# Editing a nanobody against a bacterial ABC transporter

A glutamine at the start of a strand near the target's C-terminus stood out in this site, with several residues of the nanobody's CDR3 loop gathered around it. The target was an ABC transporter sequence, possibly a single domain, from the Rhizobium/Agrobacterium group.

Target: MKVSPGHSLTVNLPATATAAAVQFSVAAGQCLVVMGPSGVGKTTMLRKLADLDPHEGSVLLGDQPQQGMPGPHWRRQVTYVSSDAGWWAPRVRDHFDPDSDPAGVMARLGLSPDKFDSPPQNLSSGERQRMALIRALVRTPRFLLLDEPTSALDEETTRLVEAALEETKNRGCGLVLVTHDAAQGERLADQKLVLRRAQ

Starting nanobody: QVQLVESGGGLVQAGGSLRLSCAASGFTFGSRKMHWYRQAPGKEREWVAAIRSSSGTTHYADSVKGRFTISRDNAKNTVYLQMNSLKPEDTAVYYCNVNLLLSEVRAENYWGQGTQVTVSS

Computed backbone of the complex, before any changes:
Amino acid sequence: MKVSPGHSLTVNLPATATAAAVQFSVAAGQCLVVMGPSGVGKTTMLRKLADLDPHEGSVLLGDQPQQGMPGPHWRRQVTYVSSDAGWWAPRVRDHFDPDSDPAGVMARLGLSPDKFDSPPQNLSSGERQRMALIRALVRTPRFLLLDEPTSALDEETTRLVEAALEETKNRGCGLVLVTHDAAQGERLADQKLVLRRAQ
Amino acid sequence: QVQLVESGGGLVQAGGSLRLSCAASGFTFGSRKMHWYRQAPGKEREWVAAIRSSSGTTHYADSVKGRFTISRDNAKNTVYLQMNSLKPEDTAVYYCNVNLLLSEVRAENYWGQGTQVTVSS
Repeated sequence: MKVSPGHSLTVNLPATATAAAVQFSVAAGQCLVVMGPSGVGKTTMLRKLADLDPHEGSVLLGDQPQQGMPGPHWRRQVTYVSSDAGWWAPRVRDHFDPDSDPAGVMARLGLSPDKFDSPPQNLSSGERQRMALIRALVRTPRFLLLDEPTSALDEETTRLVEAALEETKNRGCGLVLVTHDAAQGERLADQKLVLRRAQ
Repeated sequence: QVQLVESGGGLVQAGGSLRLSCAASGFTFGSRKMHWYRQAPGKEREWVAAIRSSSGTTHYADSVKGRFTISRDNAKNTVYLQMNSLKPEDTAVYYCNVNLLLSEVRAENYWGQGTQVTVSS
């Protein structure tokens, strides 16, 4: 008999031609850091967890299997933040839910309020990276899957983002963080996995 | 073989205090970040607090910040939760937690059986 489901993301992905099998769980308020060589499949793993790429494994939110709900409903709860988010509409605000209020988070991340009404082309890569993160944060997901979320940022701005991620954890959000920055990993991780190519 | 055993729960009036303990065995305690969680009836388990192994750095959920203090005694393999200014909404089963690396590609959460805290108004 099952106990009431915990707020956890439970992952069992089989080996593929390019990556070893992984098994892990991340509870609410925890951060799992994932590292490994370039091209080992870290981005693909995050996309599988977000129901963006097919897989033969098992991904559970509490007791609820990923296959048991529509992909968009899953992604509202387990949200992938790409290192290279696309921007297609005339203003940054057009990419947010209409009732979003990002101003406070924008200020904490060093973004001026006028950037929300700017064309995305007028933002730097670091500004776009922060806007992609803010878009996810304001939806209050249960889990964030972060693909190099500070790669385009200087050290001061990186620390602002890390503080925002810590605040998000303190509200019960779990994190899966892909980063090449070992020191960032040590600051944020509850546990660290190192992916390697299949043998 | 991994065991986490919580104790110190009980019935207390609002505004009161309790100190929870979690005795750990079966892993290298002093090197692991430890957590407290809680689960109220009919609700999902929620994170409460964490303490890092080396720095002793602590983190708290907003709902308990300023009222709860997590600490550890590595000589006794024990983590504590001092709960002050208790409110009826703190009523829950409290769980100790650790995430352990079982292989380079496998990490698992371990939970104690919990200790009941009941705060009467």

Numbering runs sequentially along each chain and follows no antibody scheme. Every structure and outcome here came from computation, with no assay behind it.

That glutamine was the target's Gln191. The binder's CDR3 also made backbone hydrogen bonds with the target's strand residues Gln23, Ser25 and Val194, while framework aromatics covered the target's Ala27 and Gly29. Each variant was built on the running best, initially the starting design, and compared with it.

## L101V/V105Y

In the binder's CDR3, Leu101 rested on the target's Gln191, while Val105 lay against Val22 and paired backbones with Gln23. The variant was predicted to associate far less readily than the running best. It had no reliable pose. Tyrosine may have been too bulky, or valine too short, but the two effects could not be separated.

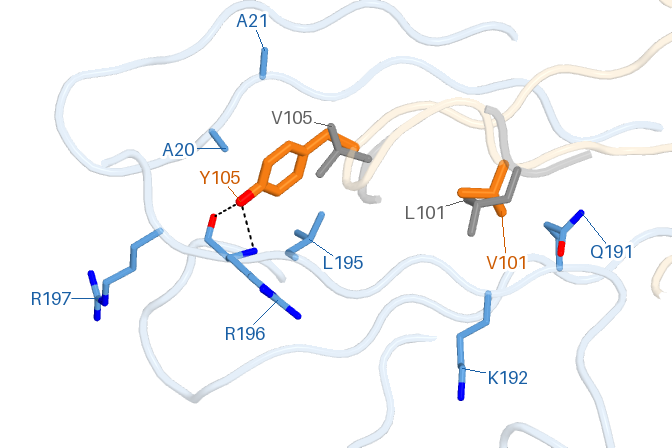
L101V/V105Y near target Ala21, Gln191 and Arg196, with old side chains gray, new ones orange and target residues blue. Throughout, dashed lines are the polar contacts of just the one model drawn; the text follows the consensus of the predictions, so the two can differ.

## N109S

The binder's Asn109, late in CDR3, hydrogen-bonded to the target's Gln30 and to Ser25, including its backbone. Predicted affinity dropped sharply, and no convincing complex emerged. An amide can donate and accept several hydrogen bonds at once, and the shorter serine probably could not span the same partners.

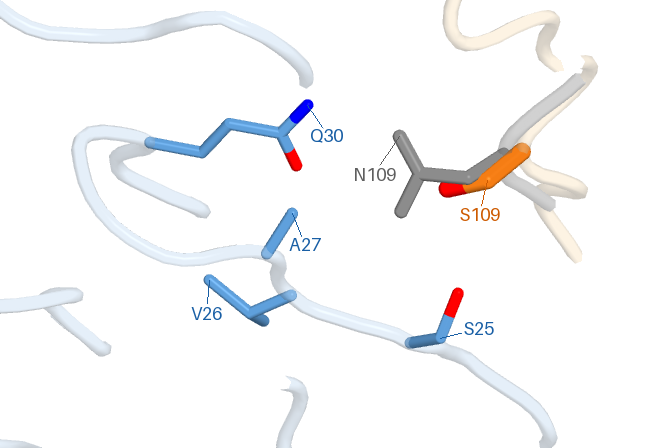
N109S laid onto the earlier pose, beside target Ser25, Ala27 and Gln30.

## V105P

This replacement changed only the binder's Val105, the partner of the target's Val22 and Gln23. The result was a large loss in computed affinity, with no dependable binding mode. Proline lacks a backbone NH and restricts the chain, which likely disrupted the strand-like pairing.

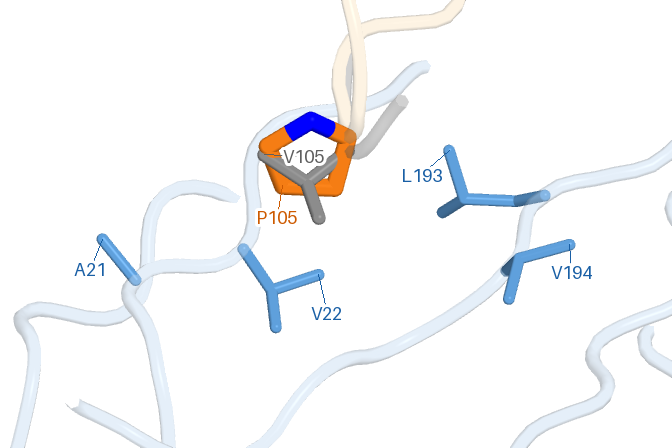
V105P with target Ala21, Val22, Leu193 and Val194.

## L102E/V105G

The binder's Leu102 had no consistent target contact, whereas Val105 sat on the target's Val22. Together the replacements made the modelled binder far less sticky, and its placement became uncertain. Glycine would remove packing and loosen the backbone, though the new charge may also have contributed.

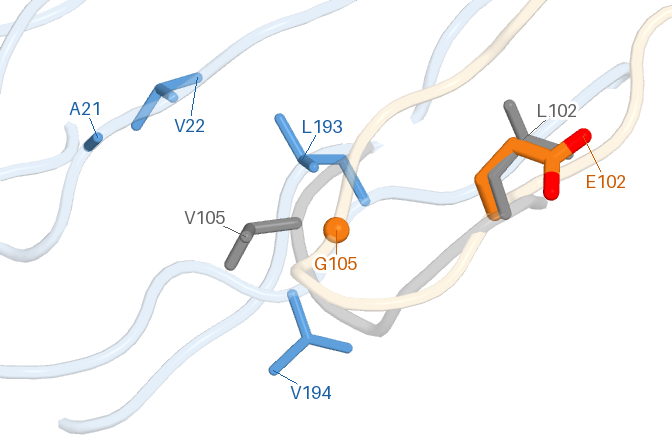
L102E/V105G near target Ala21, Val22, Leu193 and Val194.

## R106Y

Arg106 in the binder's CDR3 lay along the target's Gln23 and hydrogen-bonded to it. In silico, tyrosine looked like a major downgrade. No trustworthy pose remained, perhaps because a rigid ring could not follow the glutamine as a flexible arginine did.

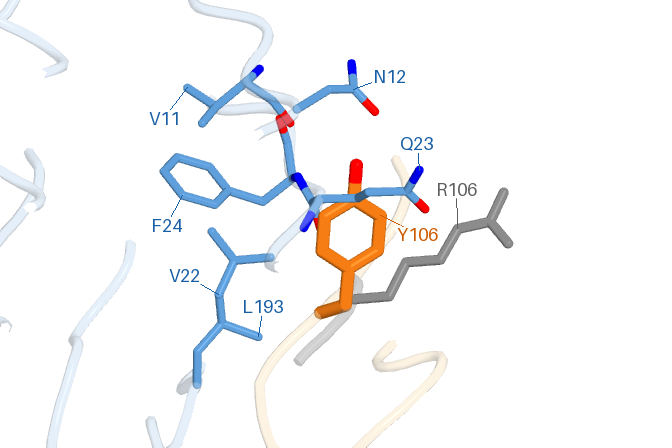
R106Y laid onto the earlier pose, near target Val22, Gln23 and Phe24.

## N109Y

Here tyrosine replaced the binder asparagine that bridged the target's Ser25 and Gln30. The variant was expected to associate much less readily, and it found no secure placement. With both a smaller and a larger hydroxyl-bearing residue faring badly, the position seemed to need the amide's particular reach and geometry.

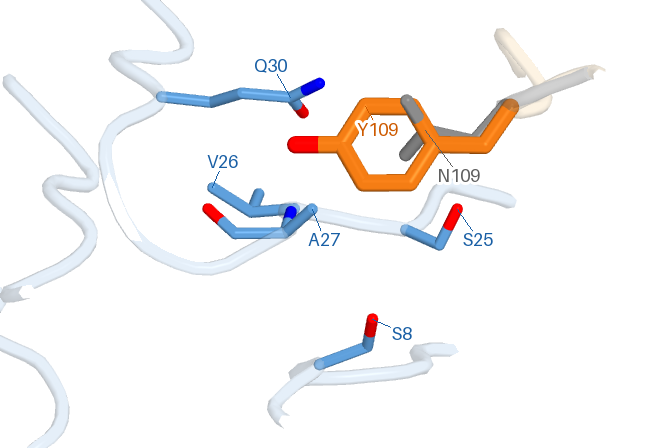
N109Y laid onto the earlier pose, near target Ser8, Ser25 and Gln30.

## G30S/R32N

In the binder's CDR1, Gly30 made no lasting contact and Arg32 only grazed the target's Gln191. Predicted affinity improved greatly, and the pair was carried forward.

Asn32 hydrogen-bonded to Gln191, while Ser30 still had no regular partner. Elsewhere, the binder's Arg45 and Trp111 settled on the target's Pro5, and its Asn99 gained a bond to Gln30, although Leu101 lost its packing on Gln191. Pairing two amides was a plausible benefit, but neither replacement was tested alone.

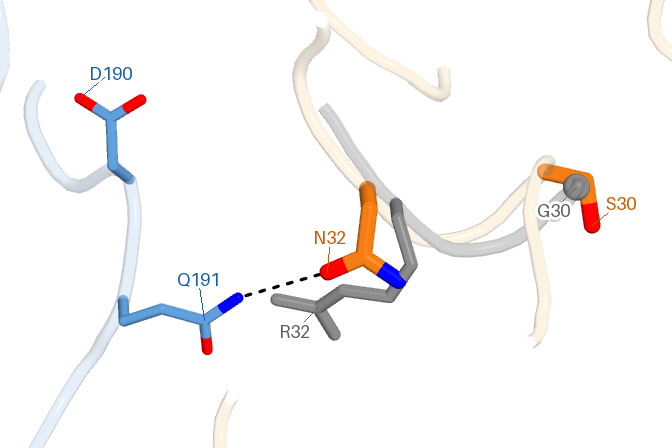
G30S/R32N with target Asp190 and Gln191.

## S53D/E108G

The binder's Ser53, in CDR2, had no persistent contact, and Glu108, in CDR3, just brushed the target's Gln23 and Ser25. The calculation gave a large loss in affinity and no credible pose. Such sparse contacts did not explain it, though glycine may have loosened the loop between binder residues 107 and 109, both bonded to the target.

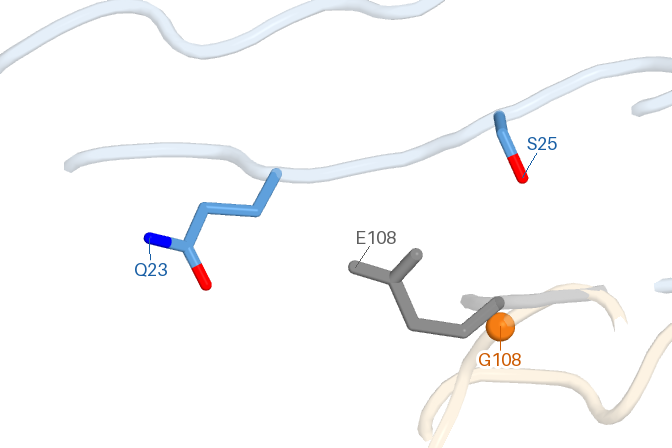
E108G laid onto the earlier pose, beside target Gln23 and Ser25.

## E104G

Glu104 in the binder's CDR3 formed a salt bridge with the target's Arg196 and paired backbones with Val194. Glycine rendered the binder much less sticky in the prediction. It kept neither contact, and binder residues 32, 99 and 107 each lost an interaction with the target's Gln191. Glutamate apparently anchored the loop, so its removal was felt well beyond one position.

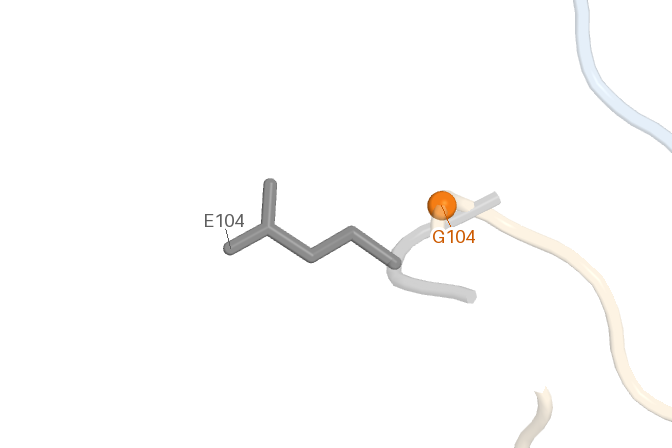
E104G with the old binder laid onto the new pose, and no target residue close enough to draw.

## L100P

The binder's Leu100, also in CDR3, made only glancing contact with the target's Gln191. Computationally, proline was a steep downgrade. It grazed Gln191 too, and the binder's Leu101 regained its packing there, but Asn32 lost its bond and Asn99 its packing to that glutamine. Binder Trp47 also came off the target's Gly29. A backbone constraint probably displaced the neighbouring contacts.

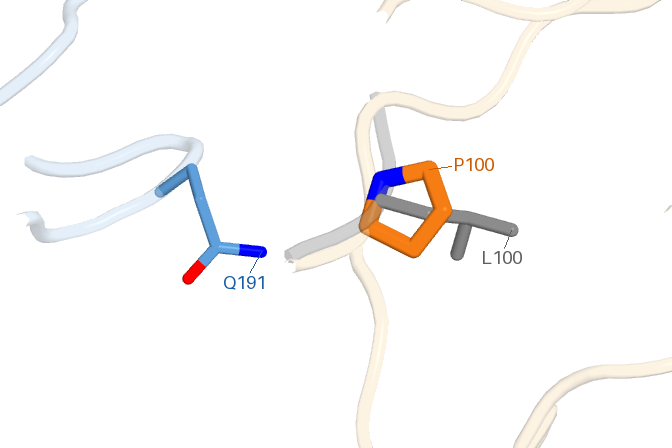
L100P beside target Gln191.

## N97D

Asn97, at the base of the binder's CDR3, hydrogen-bonded to the target's Gln30. The variant was modelled as associating far less readily. Aspartate kept that bond and binder Leu101 packed on the target's Gln191, but binder Asn32 lost Gln191 and Arg45 lost Pro5. The shape had hardly changed, so the likely cost was putting a negative charge into a sheltered, neutral hydrogen-bond network.

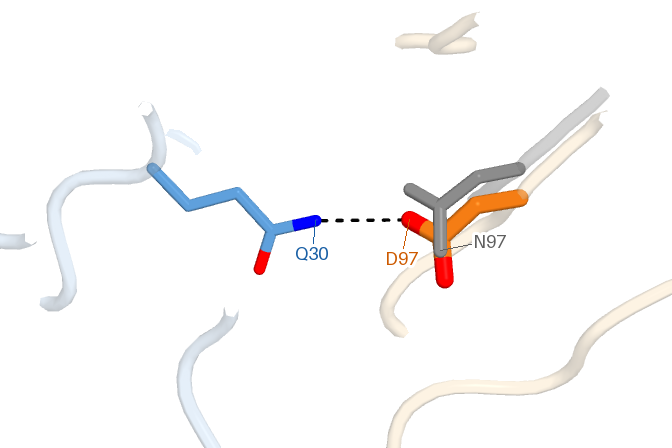
N97D beside target Gln30.

## V105T

The binder's Val105 still leaned on the target's Val22 and paired backbones with Gln23. Predicted affinity improved with threonine, which joined the running best.

Thr105 preserved both contacts and added a hydrogen bond to the backbone of the target's Ala21. Threonine shares valine's branched shape, which suits an extended strand, while offering a hydroxyl. That probably distinguished it from the proline, glycine and tyrosine tried here.

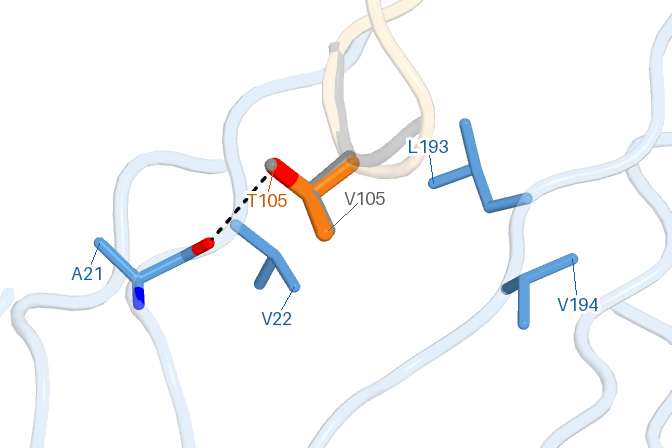
V105T with target Ala21, Val22, Leu193 and Val194.

## N32S/L101Y

In this running best, the binder's Asn32 hydrogen-bonded to the target's Gln191 and Leu101 lay against it. The variant showed a heavy loss in predicted affinity and could not be placed with confidence. Serine may have fallen short of the glutamine, or tyrosine may have crowded it.

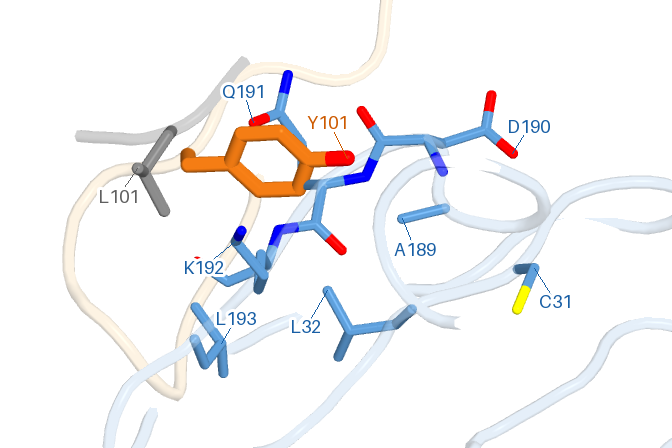
L101Y laid onto the earlier pose, near target Leu32, Gln191 and Leu193.

## N99L

Asn99 in the binder's CDR3 hydrogen-bonded to the target's Gln30 and the Ser25 backbone. It also packed against Gln191 and bonded to it through its own backbone. Leucine made the modelled binder stickier and was kept.

Leu99 retained that backbone bond and nestled against the target's Gln30, Asp190 and Gln191. The side-chain hydrogen bonds disappeared, as did one from binder Tyr37 to Gln30. Polar residues have carbon-rich stems, and filling the space between them apparently outweighed those bonds.

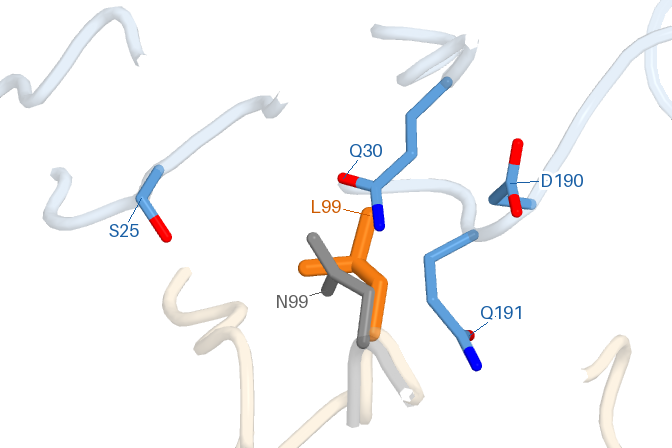
N99L among target Ser25, Gln30, Asp190 and Gln191.

## L101F

This replacement altered only the binder's Leu101, which rested on the target's Gln191. In silico it looked like a substantial downgrade. Phenylalanine touched Gln191 and reached Leu193 as well, but three other contacts went: binder Trp47 with Ala28, Leu99 with Asp190, and the Asn109 backbone with Ser25. The ring may have gained local packing by nudging the whole binder out of position.

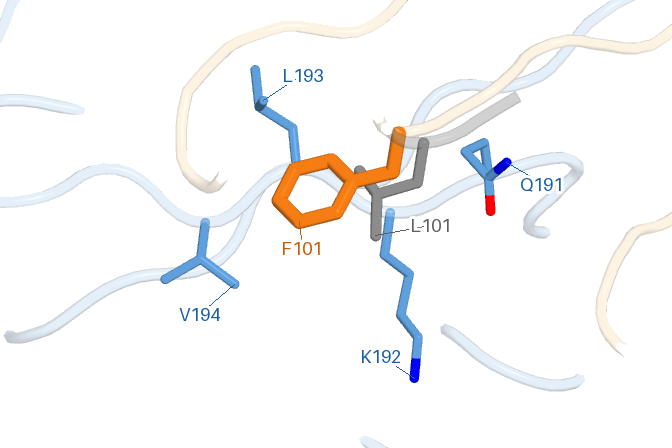
L101F beside target Gln191, Lys192, Leu193 and Val194.

## L99T

The binder's Leu99 filled the space among the target's Gln30, Asp190 and Gln191. With threonine, association was predicted to be much less favorable, and no reliable pose formed. This shorter side chain probably could reproduce neither leucine's packing nor asparagine's hydrogen bonds.

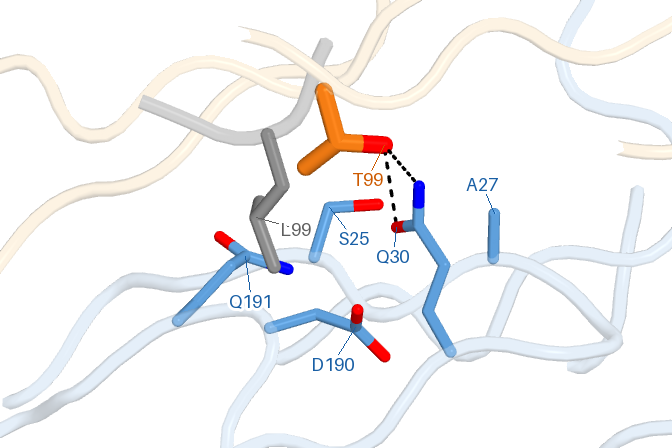
L99T near target Ser25, Gln30, Asp190 and Gln191.

## N32Y/L99H

Both binder residues met the target's Gln191, Asn32 through a hydrogen bond and Leu99 through packing and a backbone bond. Computed affinity was greatly reduced.

Tyr32 packed on Gln191 without the hydrogen bond. His99 kept the backbone bond, packed on Gln30 and Gln191 but not Asp190, and bonded to Gln30 and the Ser25 backbone. Binder Tyr37 regained its bond to Gln30, while His35 stopped packing there. Extra hydrogen bonds did not rescue the pair, and neither replacement could be singled out as the cause.

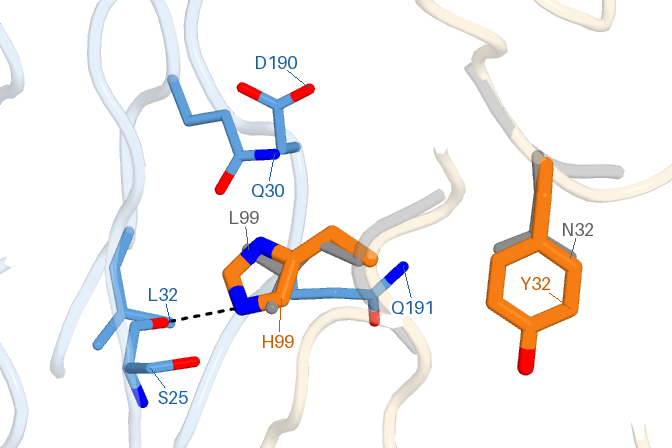
N32Y/L99H near target Ser25, Gln30, Asp190 and Gln191.

## R52P

Arg52 in the binder's CDR2 hydrogen-bonded to the backbone of the target's Arg187. There was essentially no change in predicted affinity, so the running best stood. Proline made no regular target contact, suggesting that the arginine's bond had contributed little.

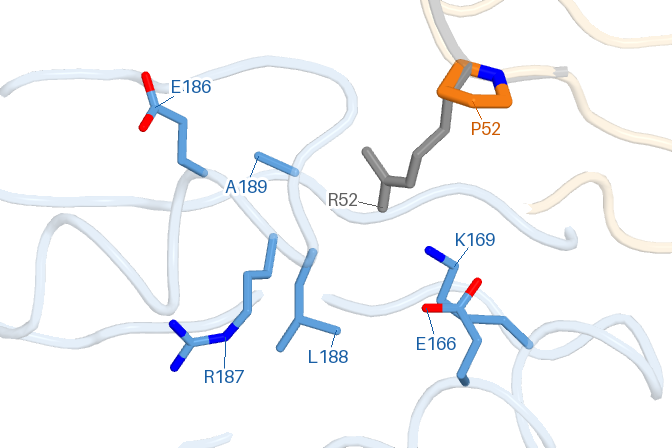
R52P near target Glu166, Lys169, Glu186 and Arg187.

## The resulting design

The overall best carried G30S/R32N/N99L/V105T. It was predicted to bind far better than the start, through a confidently modelled interface.

Final nanobody: QVQLVESGGGLVQAGGSLRLSCAASGFTFSSNKMHWYRQAPGKEREWVAAIRSSSGTTHYADSVKGRFTISRDNAKNTVYLQMNSLKPEDTAVYYCNVLLLLSETRAENYWGQGTQVTVSS

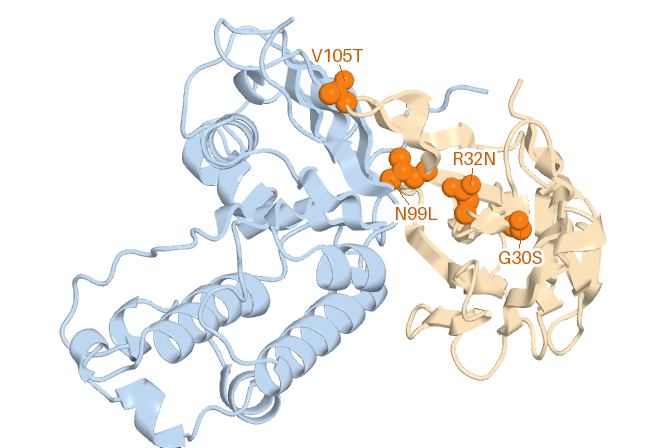
The whole final complex, with the target pale blue, the binder pale orange and side chains that differ from the start as orange spheres.

## What this target wants

The predictions favored a CDR3 that paired backbones with the target's Gln23, Ser25 and Val194. Along it, they favored glutamate at binder position 104 facing Arg196, a small branched residue at 105 (ideally threonine, reaching Ala21), and arginine at 106 beside Gln23.

Around the target's Gln30 and Gln191, they favored neutral amides at binder positions 97 and 109 and leucines at 99 and 101. Asparagine at 32 was also favored, though it was only introduced together with Ser30.

Binder Arg52 appeared dispensable. The contacts of binder Lys33 and His35 with the target's Asp190, Glu44 with Arg142, and the framework aromatics with Ala27 to Gly29 persisted, but their importance went untested.

The predictions argued against glycine or proline in the contacting stretch of CDR3, aromatic rings at 101, 106 or 109, shorter side chains at 99 or 109, and a negative charge at 97. A new contact was favored only when the loop's fit around it survived.